A minibinder against a MarR family transcriptional regulator

The binder covers a surface of helices, strands and loops on a MarR family transcriptional regulator from Pseudomonadota, where nonpolar side chains lie among lysines and arginines. What follows describes computed structures and predicted changes in binding, with nothing measured.

Target sequence, possibly one domain of the protein: MEDRIGFHLRLAQNASFKAFKKKTGEADLKPGWFAVLSLIHDNPGITPLVLSRASGRDKSTITPVLRDLLRNHLIEQKPMPADKRSYMLSLTDAGKGRLKELTEHAMEHDRVLDEIVGDSKPELLRILRLIISSVD

Starting binder, 86 residues: SKEEEAAEIKDKALEIIGNAKELTEEVLEEIKELALKLIEIGQFDVLHRVIEIIENSPKKDEELVREHIIDIQFAQQDKEFEEAEQ

Predicted starting complex, target first:
Amino acid sequence: MEDRIGFHLRLAQNASFKAFKKKTGEADLKPGWFAVLSLIHDNPGITPLVLSRASGRDKSTITPVLRDLLRNHLIEQKPMPADKRSYMLSLTDAGKGRLKELTEHAMEHDRVLDEIVGDSKPELLRILRLIISSVD
Amino acid sequence: SKEEEAAEIKDKALEIIGNAKELTEEVLEEIKELALKLIEIGQFDVLHRVIEIIENSPKKDEELVREHIIDIQFAQQDKEFEEAEQ
Repeated sequence: MEDRIGFHLRLAQNASFKAFKKKTGEADLKPGWFAVLSLIHDNPGITPLVLSRASGRDKSTITPVLRDLLRNHLIEQKPMPADKRSYMLSLTDAGKGRLKELTEHAMEHDRVLDEIVGDSKPELLRILRLIISSVD
Repeated sequence: SKEEEAAEIKDKALEIIGNAKELTEEVLEEIKELALKLIEIGQFDVLHRVIEIIENSPKKDEELVREHIIDIQFAQQDKEFEEAEQ
């Protein structure tokens, strides 16, 4: 168990998210909120189907996140004129404000991670990117 | 035809909304069932018109109405995901 890459990746992700969540002070912050808000911000009018593919999150993962964000008035959905089956997603003003706050905390969190990893950061990122591009 | 079925569903939804003094949970559930039929037959133009009417109708409990609209929108989203998996 201790020599397994997948085990440590999961533990590292959980520890990192817990620390980030604690720094934001938001008990209800869930995995994927920051990433999804960021993707919608960078791609206004993105559809849920395209967002699912762009984020690497399937329907069962992305749908609860979108429902939570909609219920919290952080995003909105409007019918897509060209394809009435689809909804266009965009951030509300509250969503933009929340994303700005999360981004500031995420940058601070990344600085903490940078300090922990130190000079090994380029090699760590290389290995992580290799894993991401090679597992299929 | 599906166009004729959608028109009948739209007329029924408008009748329910027009007769209701308030968009209660019971009324909204009836509308939701009609909306689900529109999704099933792929009549999304009519569906969005029904949603727009609810959004613009006088209402006492805006959160209740909003939750039902969200439910309808996610039912439509589910169908889109299902079709993409084919």

The binder's helix 4 runs across target helix residues including P48, L49, K59, T63, L66, R67, L70 and R71, and reaches the strand residues Q77 and Y87. Its helix 3 meets the target's P79 and the loop residues K84 and R85. Each candidate is made from, and compared with, the parent, which is the best design so far. Edits always refer to binder positions.

1. D45K + I70L. The binder's D45, in helix 3, forms a salt bridge with target K84, and its I70, in helix 4, rests against target R67 and L70. Binding is predicted to stay about the same, and the parent is kept. The new lysine only grazes K84, and the leucine touches target L70 but not R67, while binder E67 gains a salt bridge to R67. The D45 bridge may be dispensable, or the new one may offset its loss.

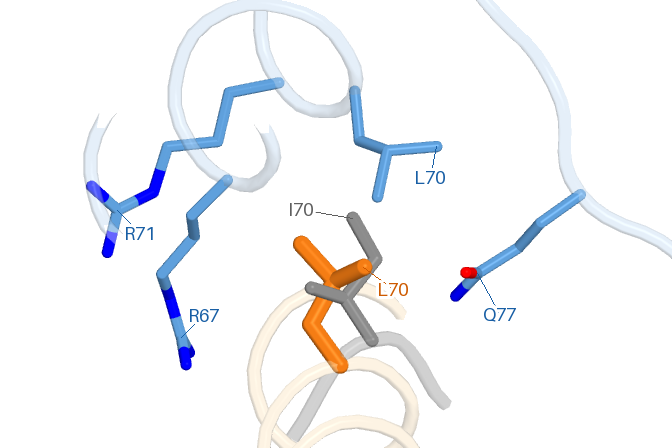
I70L beside target R67, L70, R71 and Q77, with the old side chain in gray, the new one in orange and target residues in blue. Only one of the repeated predictions is pictured each time, with dashes for its possible hydrogen bonds; the description keeps to bonds found in a majority of the models.

2. R66T + I70Q. In helix 4, the binder's R66 hydrogen-bonds to the backbone of target L70 and to target H73, which it also lies against. Binder I70 covers target R67 and L70. The pair is predicted to impair binding and is dropped. The model cannot place this candidate reliably, so no new contacts can be read. Threonine may be too short to replace the arginine, and glutamine too polar for a spot beside leucine, but the effects cannot be separated.

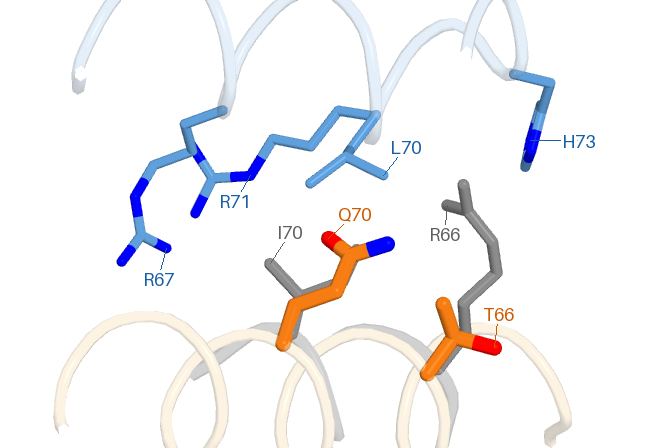
R66T + I70Q with target R67, L70, R71 and H73.

3. Q76Y. The binder's Q76, in helix 4, hydrogen-bonds to the backbone of target K84 and R85 and to Y87, whose ring it also touches. Tyrosine here is predicted to impair binding severely, so Q76 stays. No dependable arrangement of the complex emerges. A slim amide that both donates and accepts hydrogen bonds suits this loop, and a bulky phenol probably cannot reproduce its geometry.

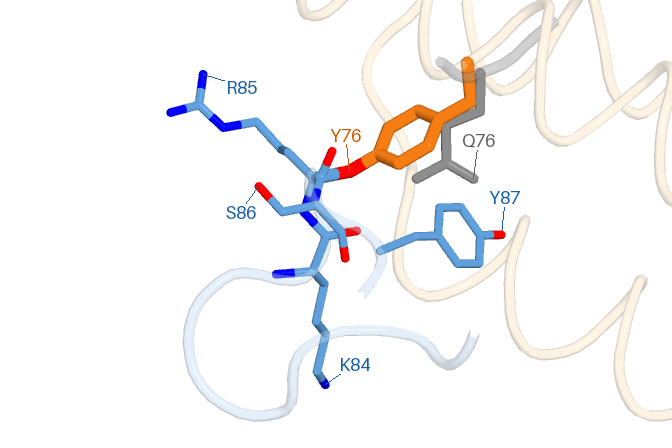
Q76Y with target K84, R85, S86 and Y87.

4. D78E. The binder's D78, in helix 4, makes a salt bridge with target K59. The prediction is a large impairment of binding, and the edit is discarded. The binder's position on the target becomes uncertain. Glutamate keeps the charge and adds just one methylene, and the contacts do not explain so large an effect.

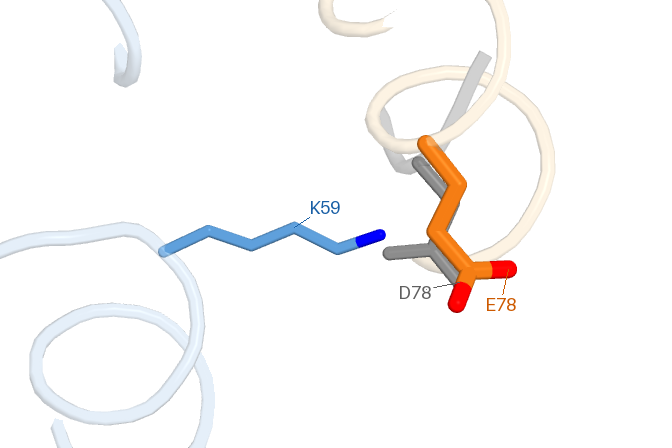
D78E near target K59, with the candidate laid onto the parent's pose.

5. H48F + I70N. In helix 3, the binder's H48 sits against target P79, K84 and Y87 and hydrogen-bonds to the K84 backbone. Binder I70 lies over target R67 and L70. Together the edits are predicted to impair binding greatly, and neither is kept. Again there is no trustworthy model of the complex. Phenylalanine cannot make the histidine's hydrogen bond, and asparagine is polar and a poor helix former, so either could contribute.

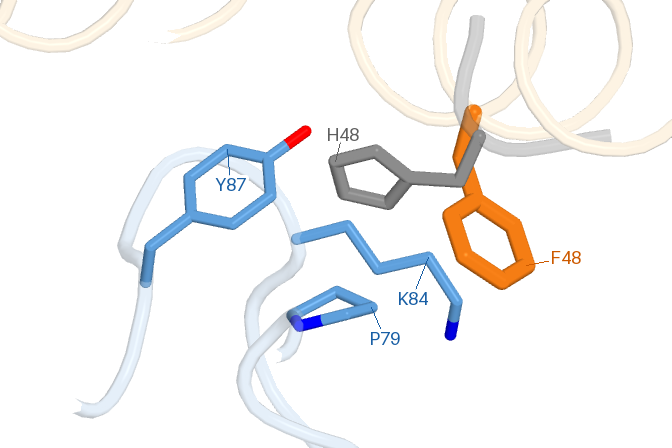
H48F, one of this candidate's edits, with target P79, K84 and Y87.

6. H48F. This time the binder's H48, with its backbone hydrogen bond and its contacts to target P79, K84 and Y87, is replaced alone. Predicted binding is essentially unchanged, and the parent stands. Phenylalanine still meets P79 and K84 but gives up Y87 and the hydrogen bond. Since that is tolerated, the loss in candidate 5 probably comes from I70N, alone or in combination.

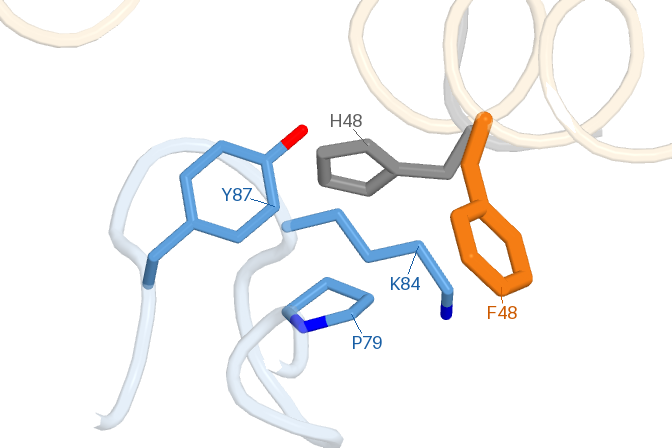
H48F alone with target P79, K84 and Y87.

7. H48I. A branched aliphatic side chain replaces the same binder histidine, the one facing target P79, K84 and Y87. No appreciable change in binding is predicted, so H48 remains. Like phenylalanine, isoleucine touches P79 and K84. Covering the proline and the lysine's hydrocarbon stem seems to be enough, with or without a ring.

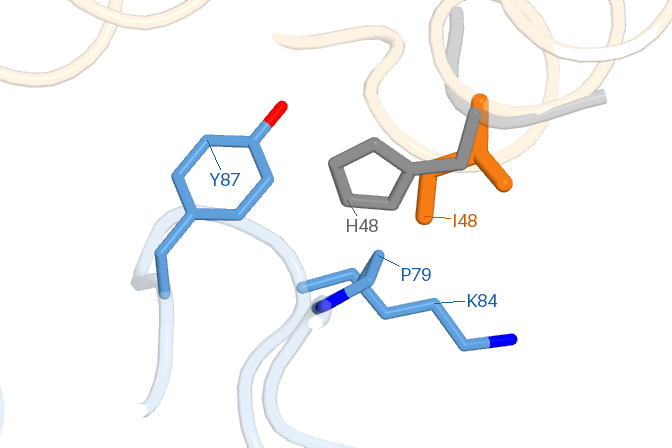
H48I with target P79, K84 and Y87.

8. E63R + R66P. Both positions are in helix 4, where binder E63 just brushes target H73 and binder R66 bonds to H73 and the backbone of target L70. This candidate is predicted to impair binding and is set aside. Neither new residue keeps a consistent contact with the target. Proline cannot donate the arginine's hydrogen bonds and may distort the helix, though the charge reversal at 63 could also matter.

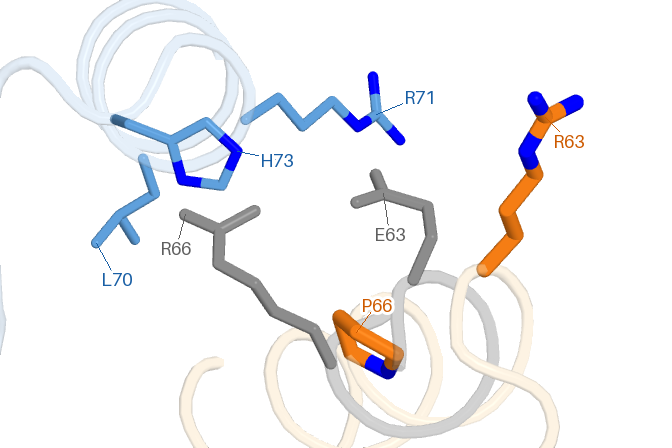
E63R + R66P with target L70, R71 and H73.

9. A84I. Near the end of helix 4, the binder's A84 touches target L49. Isoleucine is predicted to impair binding, and the alanine is retained. The larger side chain still contacts L49 and finds no new partner. It may crowd the site, or its beta-branching may suit the helix less well than alanine does.

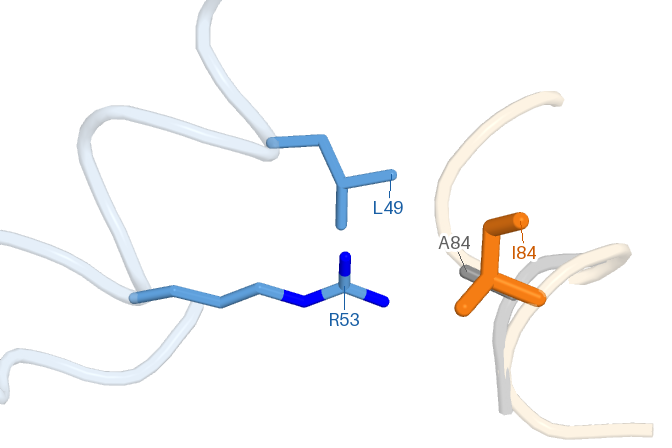
A84I with target L49 and R53.

10. Q77V. The binder's Q77, in helix 4, lies against target P48 and hydrogen-bonds to the target's own Q77. The edit is predicted to improve binding, and this candidate becomes the parent. Valine loses the hydrogen bond, keeps P48 and adds contact with target Y87. A compact nonpolar group probably fits between the proline and tyrosine rings better than an amide, which is costly to shield from water.

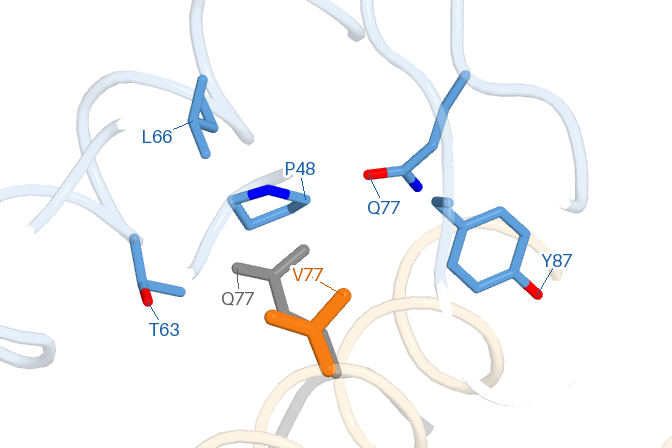
Q77V with target P48, T63, L66, Q77 and Y87.

11. Q73V + V77N. In helix 4, the binder's Q73 hydrogen-bonds to target Q77 and touches Y87, while binder V77 meets target P48 and Y87. These edits are predicted to impair binding, leaving the parent in place. V73 touches target Q77 and Y87 without a hydrogen bond, and N77 retains only P48. Elsewhere, binder H48 gains a hydrogen bond to Y87 and binder E80 reaches target L49, evidently without compensating. Returning an amide to 77 plausibly undoes the previous gain, but Q73V may share the cost.

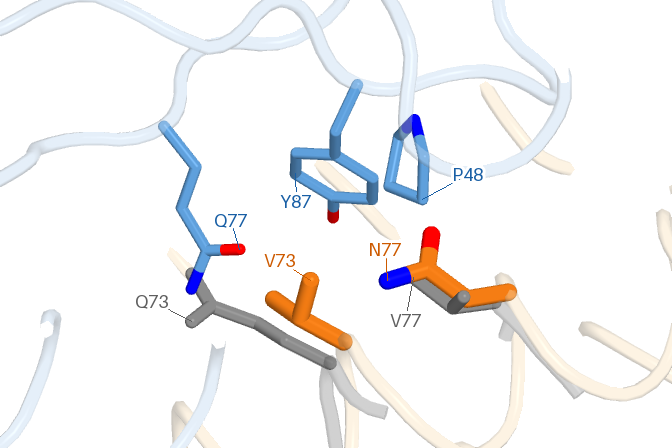
Q73V + V77N with target P48, Q77 and Y87.

12. D78E. The edit is now made in the parent carrying V77, where binder D78 touches target K59 without a clear salt bridge. Binding is predicted to hold roughly level, and D78 is kept. The glutamate makes only glancing contact with target K59 and T63, while binder E85 forms a salt bridge with K59. That substitute pairing may help explain the contrast with candidate 4, which shows how much an edit's predicted effect can depend on the parent.

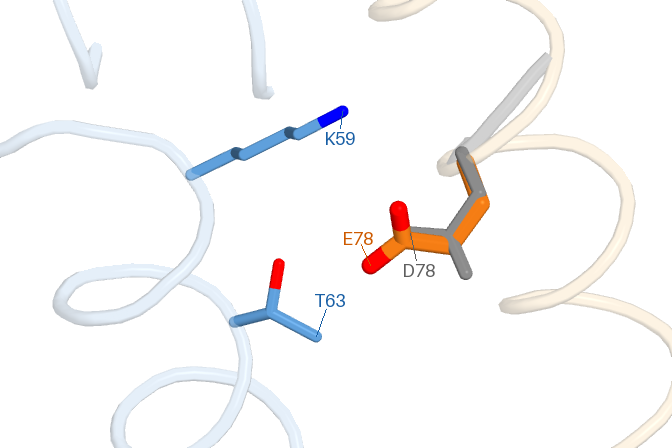
D78E with target K59 and T63.

13. F74W. The binder's F74, in the middle of helix 4, covers target T63, L66, R67 and L70. With tryptophan, the edit is predicted to impair binding, so it is not carried forward. The indole keeps all those partners and also reaches target P48. Wider contact does not ensure a better fit, and the larger ring may be too bulky to let the helix settle.

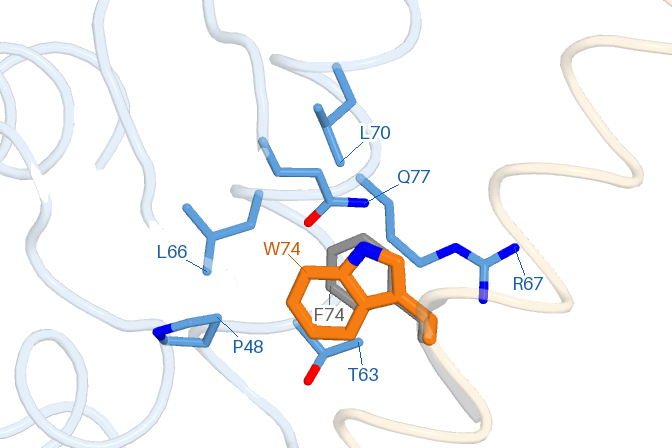
F74W with target P48, T63, L66, R67, L70 and Q77.

14. Q73F. The binder's Q73 hydrogen-bonds to target Q77 and leans on Y87. Phenylalanine is predicted to improve binding, making this the new parent. Its ring contacts target P48, L70, Q77 and Y87, although binder V77 no longer touches Y87. The ring appears to fill a largely nonpolar space that neither glutamine nor valine spans, which probably outweighs the lost hydrogen bond.

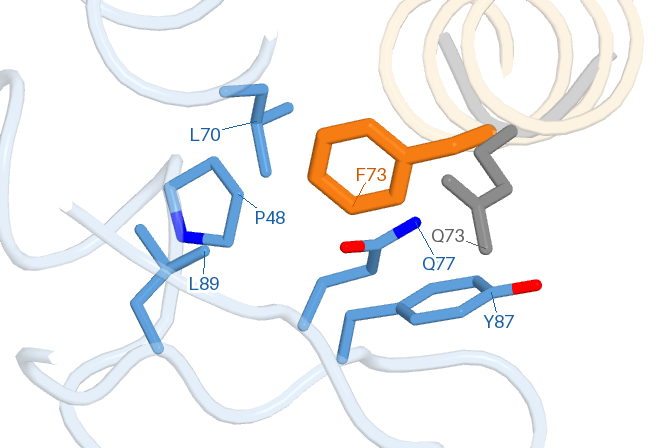
Q73F with target P48, L70, Q77, Y87 and L89.

15. R66H + F74L. In this parent, binder R66 hydrogen-bonds to the backbone of target L70 and lies against H73, and binder F74 covers target T63, L66, R67 and L70. The combination is predicted to improve binding, and both edits pass into the parent. H66 preserves the arginine's interactions, while L74 touches only T63 and R67. Binder I70 gains contact with target R71, but binder H48 loses its hydrogen bond to the K84 backbone and binder D78 its salt bridge to K59, which was present in the parent. A smaller residue beside F73 may ease the fit, or histidine may make the same contacts with less flexibility to give up. Neither edit is tested alone, so the credit is shared.

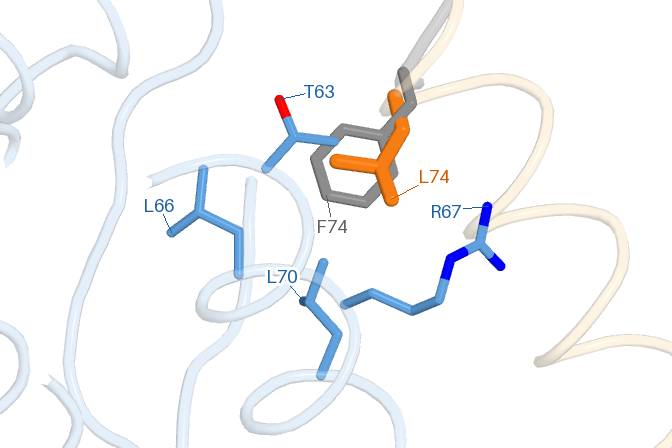
F74L, one of this candidate's edits, with target T63, L66, R67 and L70.

16. F81L. Late in helix 4, the binder's F81 contacts target P48, L49, S52, K59 and I62. The edit makes little difference to predicted binding, and the parent is retained. Leucine holds L49, S52 and K59 but misses P48 and I62. Binder L74 picks up target L66, and binder E80 no longer lies against target S86. Small adjustments along the helix may balance the smaller side chain.

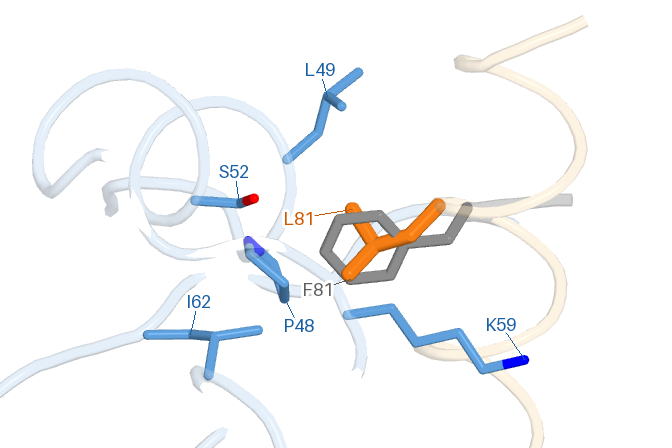
F81L with target P48, L49, S52, K59 and I62.

The best design is candidate 15, which carries R66H + Q73F + F74L + Q77V. Its interface is modelled with confidence, and it is predicted to improve binding greatly over the start.

Final binder: SKEEEAAEIKDKALEIIGNAKELTEEVLEEIKELALKLIEIGQFDVLHRVIEIIENSPKKDEELVHEHIIDIFLAQVDKEFEEAEQ

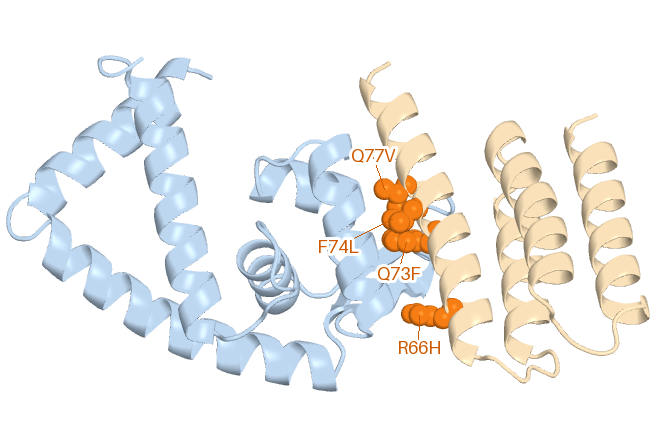
The whole final complex, with the target in pale blue, the binder in pale orange and the side chains that differ from the start as orange spheres.

For this target, the predictions favor a helix with a nonpolar face of well-matched sizes. On the binder, that means an aromatic ring at 73 reaching target P48, L70 and Y87, a compact valine at 77 beside P48, and isoleucine or leucine at 70 against target L70. They also favor leucine at 74, tested together with histidine at 66, along with phenylalanine or leucine at 81 and a small alanine at 84 next to target L49.

Around that face, the predictions favor keeping glutamine at binder position 76 for the target's K84 and R85 backbone and Y87, and a hydrogen-bond donor at 66 for the backbone of target L70. Binder E67 and D71 pair with target R71 and R67, and binder E80 bonds to target S86, though none of these binder residues is edited here. Helix 3 looks more forgiving, with histidine, phenylalanine or isoleucine all serving at 48.

The predictions disfavor extra bulk at binder positions 74, 76 and 84. On the weaker evidence of paired edits, they also disfavor polar amides at 70, asparagine at 77, and threonine or proline at 66. Glutamate at 78 brings no predicted gain in either parent and a large loss in one.